A nanobody against a MoaD/ThiS family protein

The surface this nanobody covers is a patch of nonpolar strand residues, bordered by short helical stretches and loops that carry both charged and nonpolar side chains. It belongs to the target, a MoaD/ThiS family protein from Candidatus Thorarchaeota. All structures and binding effects here are computed rather than measured, and they may be mistaken.

Target sequence: MRVTLLFRGPLAKKFKEGIIEVELDNNANLLDLLSIVIEREGNVRDVWSSPEMIDRDALILCNGIDIGLSRGLDTKMTEGDVIMVLPLIHGG

Starting binder sequence: EVQLVESGGGLVQPGGSLRLSCAASGFTISDYYRSWVRQAPGKGLEWIGRITYDGNPLYNPSLESLVTISRDNSKNTLYLQMNSLRAEDTATYYCARDLRSKDSSSDDGEAYWGQGTTVTVSS

Numbering runs sequentially along each chain and follows no antibody scheme. Every replacement is in the binder, and each candidate is compared with the working design, the best one so far.

We begin with R50H in CDR2, where the arginine forms a salt bridge with target D66. The predicted direction for binding is sharply downward. No reliable bound arrangement emerges. Histidine is shorter and mostly neutral, so it probably cannot sustain the charge pairing.

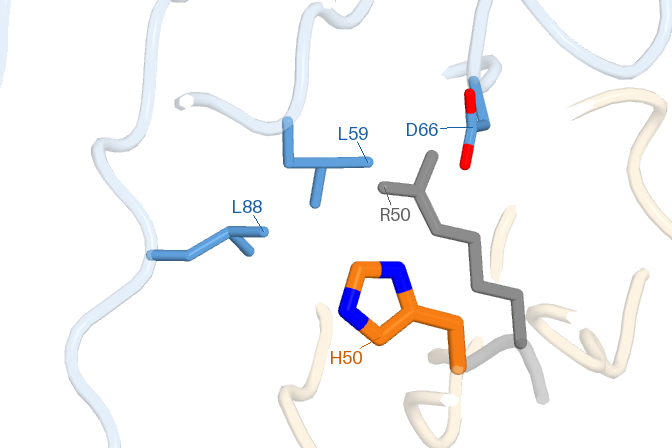
R50H near target L59, D66 and L88, with the old side chain gray, the new one orange and target residues blue. In every panel, a dashed line is a polar contact in that particular model; the description keeps to bonds found in a majority of the models.

The next candidate combines D98N and G109D in CDR3. Binder D98 rests against target G68, close to the like-charged D66, while binder G109 has no consistent contact. In the prediction, this variant behaves as a severely compromised binder. Its placement is uncertain, and the loss cannot be assigned to either replacement alone.

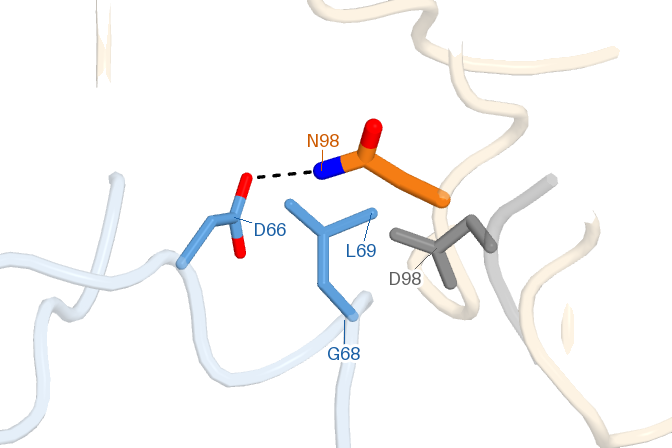
D98N beside target D66, G68 and L69.

R50M puts methionine in place of the arginine that pairs with target D66. If it is built in, the target is expected to find the binder a far looser partner. The complex has no dependable geometry. Methionine is long and flexible but uncharged, which, together with the histidine result, suggests that positive charge matters here.

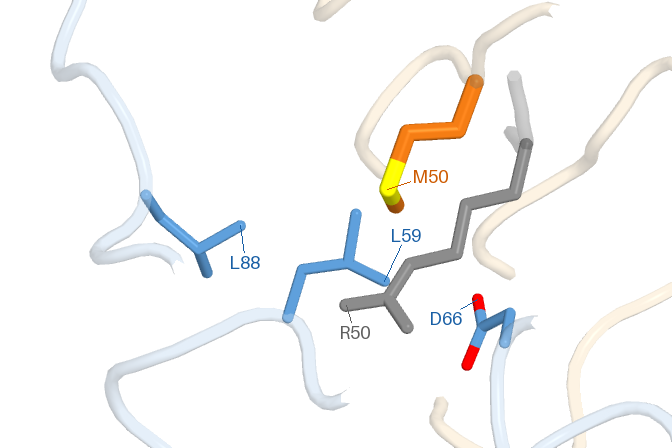
R50M with target L59, D66 and L88.

A96W enlarges a CDR3 alanine that lies against target L69. With it applied, predicted binding is greatly reduced. The binder finds no convincing seat, perhaps because an indole ring cannot fit where a methyl group meets the leucine.

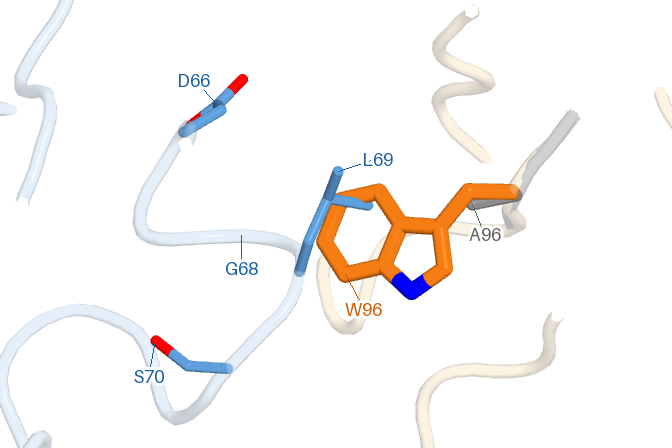
A96W, overlaid on the earlier design's pose, with target D66, G68, L69 and S70.

R100H replaces the CDR3 arginine that forms salt bridges with target D55 and D66. Computed binding moves steeply downward. New contacts cannot be read with confidence, but histidine likely lacks the reach and charge to engage these acids.

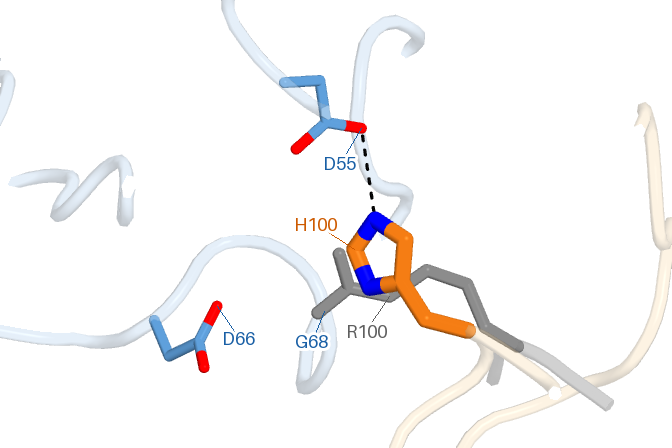
R100H near target D55, D66 and G68.

S35Y changes a CDR1 serine that touches target L69. The variant is modelled as a much weaker binder. Its position on the target is unresolved, and a plausible reason is that space beside the leucine is too tight for a larger side chain.

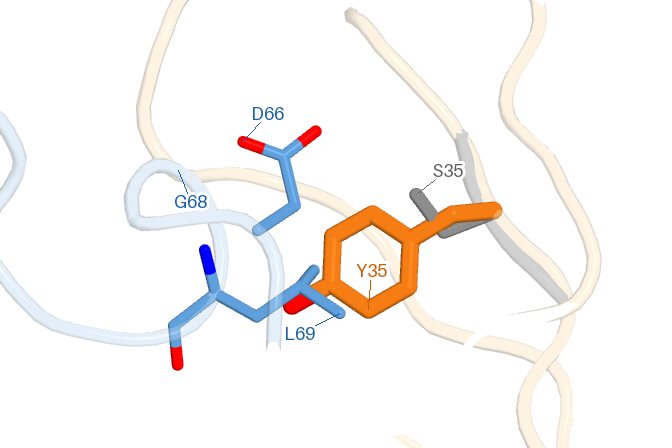
S35Y, superimposed on the earlier pose, with target D66, G68 and L69.

A96E returns to the alanine next to target L69. The target is predicted to find this candidate a much looser partner. No trustworthy complex results. Glutamate, like tryptophan, may crowd the site, and burying its charge against a leucine would add to the cost.

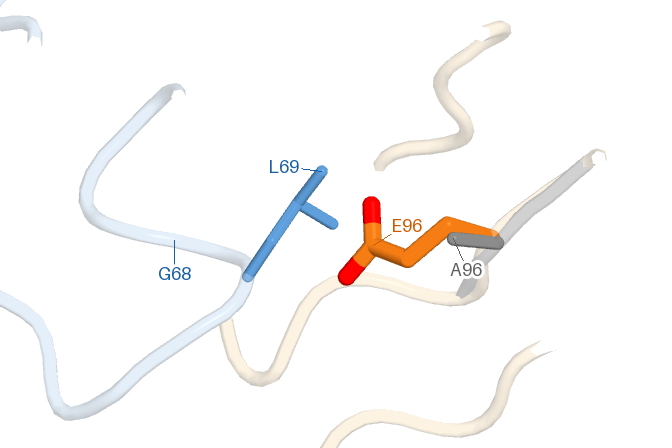
A96E, laid over the earlier pose, with target G68 and L69.

S35T adds just a methyl group to the serine contacting target L69. With this applied, computed binding falls greatly. The docking is again uncertain. Since threonine and tyrosine both fare poorly, even a little extra bulk appears unwelcome here.

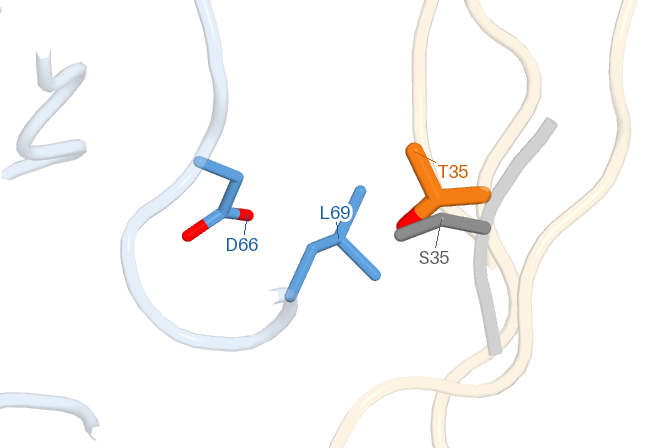
S35T beside target D66 and L69.

L58D puts an acid in CDR2, where the leucine lies against target L59 and L88. The predicted direction is upward, and L58D enters the working design. The aspartate gives up target L59, keeps L88 and forms a hydrogen bond with H90. A small polar side chain may suit this border between nonpolar strand and polar loop better than leucine does.

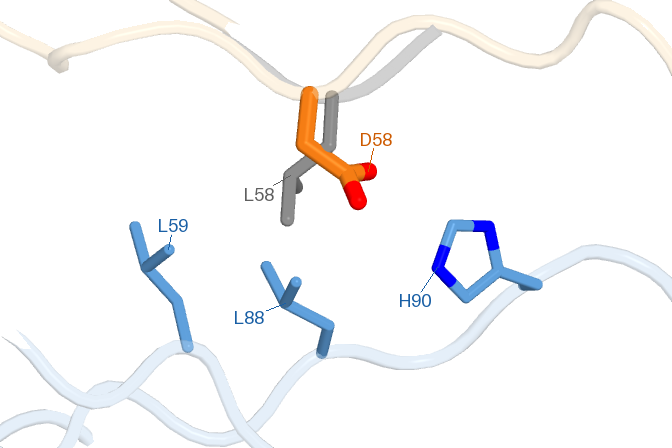
L58D with target L59, L88 and H90.

D98R reverses the charge of the aspartate that sits on target G68 near D66. The variant behaves, by prediction, as a badly compromised binder. It has no well-defined bound position. Relieving repulsion from target D66 looks attractive on paper, so the contacts do not explain the loss.

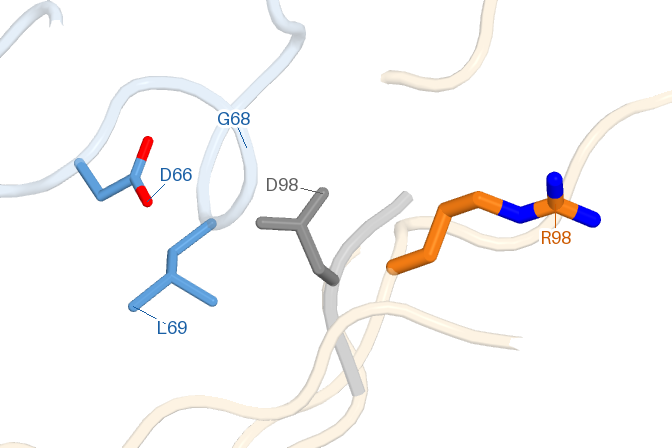
D98R, overlaid on the earlier pose, with target D66, G68 and L69.

L99R alters a CDR3 leucine that touches target G68 and R71 and makes a backbone-to-backbone hydrogen bond with G68. The target is expected to find an essentially unchanged partner, and the working design keeps leucine. Arginine preserves those contacts and also reaches target G72, while binder R100 loses its salt bridge to target D55. The position may be tolerant because its hydrogen bond needs no particular side chain.

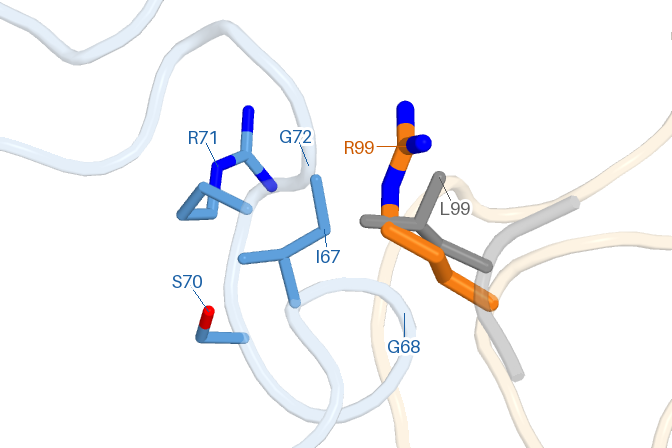
L99R among target I67, G68, S70, R71 and G72.

D98M makes the residue beside target G68 and D66 nonpolar. With it applied, modelled binding is strongly reduced. No credible arrangement is found. As neither a positive nor a nonpolar side chain substitutes, the aspartate may help shape CDR3 or orient the binder's arginines.

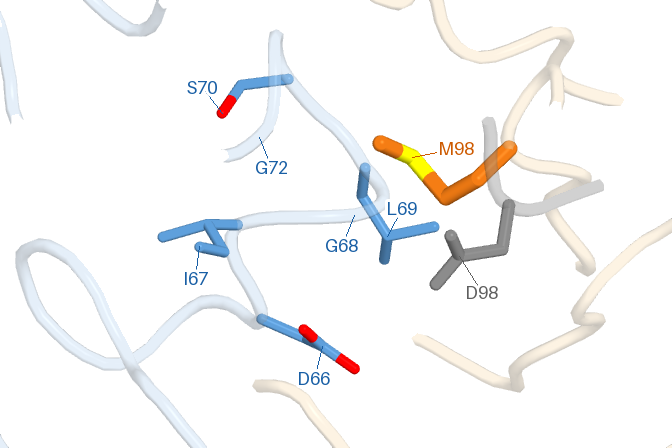
D98M, superimposed on the earlier pose, with target residues including D66, G68 and L69.

D58S and D98H come together. Binder D58 touches target L88 and hydrogen-bonds to H90, while binder D98 adjoins target G68 and D66. Predicted binding heads sharply downward. The new contacts are uncertain. The result fits a need for aspartate at 98, but the serine's share cannot be separated.

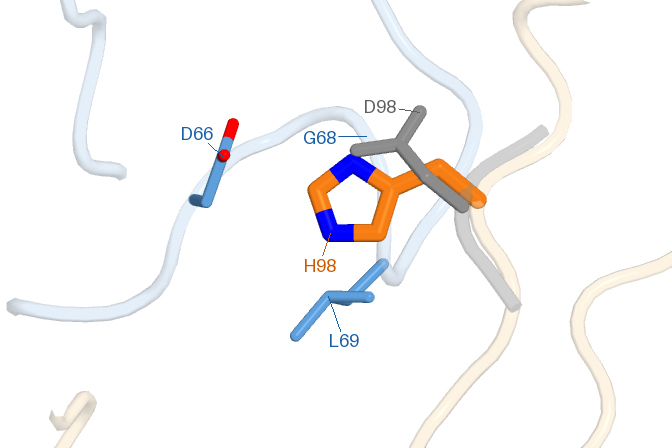
D98H, laid over the earlier pose, with target D66, G68 and L69.

A111P changes another CDR3 alanine that meets target L69. This variant is computed to be an improved binder, so A111P joins L58D in the working design. Proline touches the same leucine, and no new partner explains the gain. A somewhat larger nonpolar residue may fit more snugly or steady the loop.

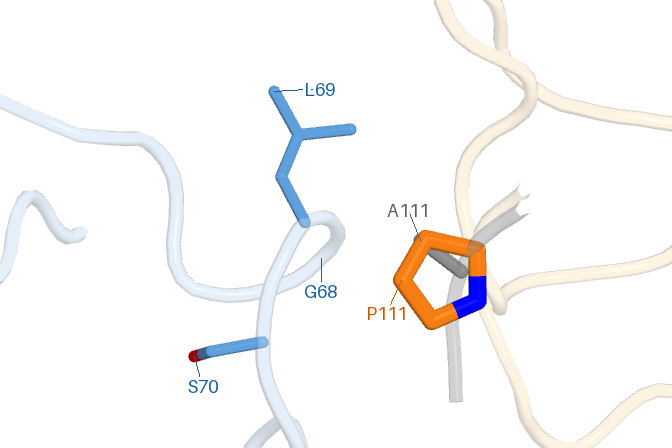
A111P beside target G68, L69 and S70.

Now consider R34M in CDR1 with N56Y in CDR2. Binder R34 makes no lasting contact, and binder N56 only grazes target H90. With both built in, the target is predicted to find a tighter partner, and both are carried forward. Binder Y56 lies against target H90, binder P61 gains contact with target M84, and M34 in the binder still has no steady partner. Ring-against-ring packing is a plausible contribution, although neither replacement is tested alone.

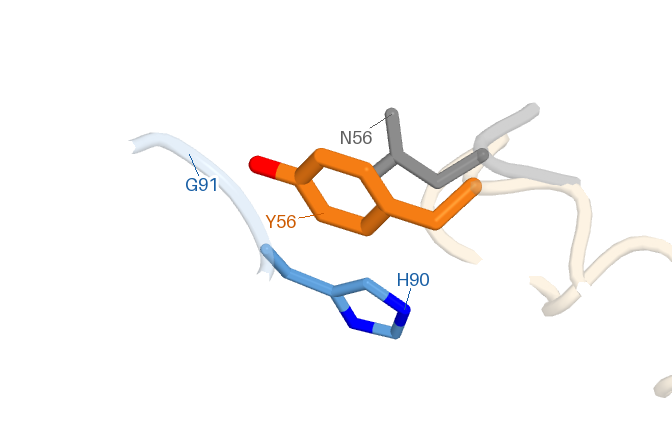
N56Y near target H90 and G91.

A96T is paired with D98Y. In the working design, A96 only brushes target L69, and binder D98 remains by target G68 and D66. With the pair applied, expected binding is greatly reduced. Binder T96 still only brushes the leucine, while Y98 hydrogen-bonds to target D66 and presses on D66, G68 and L69. Elsewhere, binder L99 loses its backbone bond to target G68, binder D58 leaves target L88, and binder P61 shifts from target M84 to L86. The local gains seem to come at the price of disturbing the wider interface.

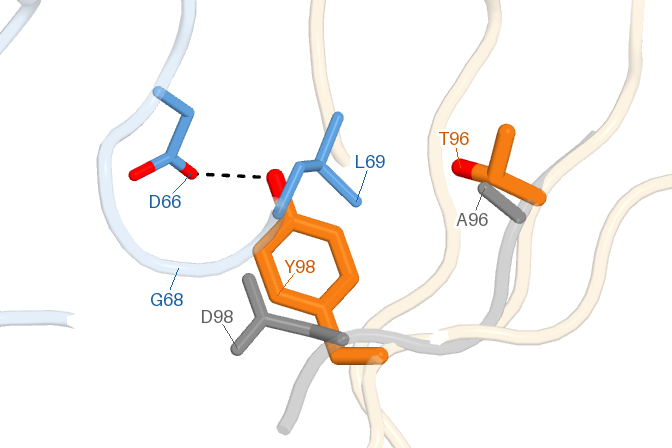
D98Y and A96T with target D66, G68 and L69.

Another candidate combines D58N and P111V. Binder D58 engages target L88 and H90, and binder P111 by now touches target S70 as well as L69. Predicted binding shows no clear movement, so the working design stays. Binder N58 only skims target L88 and lacks the hydrogen bond, while V111 keeps only target L69. Binder Y56 and P61 also lose their packing on target H90 and M84. The contacts do not explain the even outcome, which suggests that those lost are not indispensable.

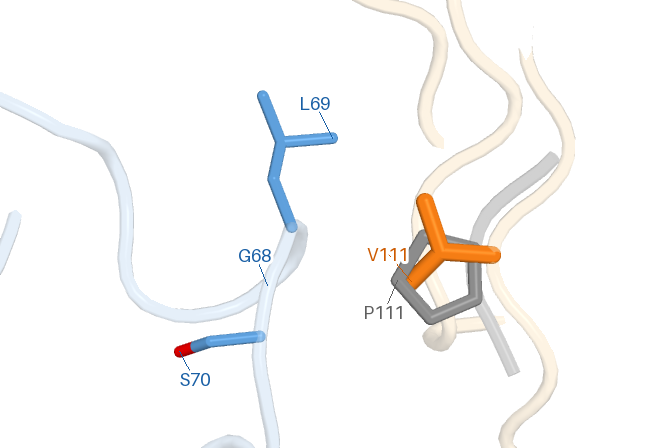
P111V beside target G68, L69 and S70.

The best design overall carries R34M, N56Y, L58D and A111P. Its predicted binding ranks far above that of the start, and its interface is modelled with moderate confidence.

Final binder sequence: EVQLVESGGGLVQPGGSLRLSCAASGFTISDYYMSWVRQAPGKGLEWIGRITYDGYPDYNPSLESLVTISRDNSKNTLYLQMNSLRAEDTATYYCARDLRSKDSSSDDGEPYWGQGTTVTVSS

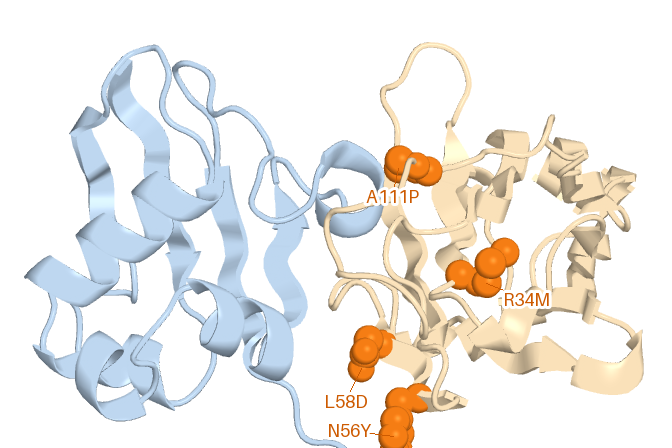
The whole final complex, with the target pale blue, the binder pale orange and side chains that differ from the start as orange spheres.

What does this target want from a binder? The predictions favor arginine at binder positions 50 and 100, both facing target D66 and the latter also D55. Around target L69 they favor small residues, S35 and A96, with a compact nonpolar one such as proline at 111. They also favor aspartate at 98, despite the like charge nearby. Binder W47 covers target L59, L61, I65 and D66, and binder W113 meets target L69, though neither framework residue is varied.

There is more freedom at binder position 99, which holds target G68 through its backbone. Near target H90, the predictions favor a small polar residue at 58 and tyrosine at 56, the latter assessed only alongside methionine at 34. They argue against removing the arginine charges at 50 and 100, adding bulk at 35 or 96, and replacing binder D98 merely because its surroundings look unfavorable.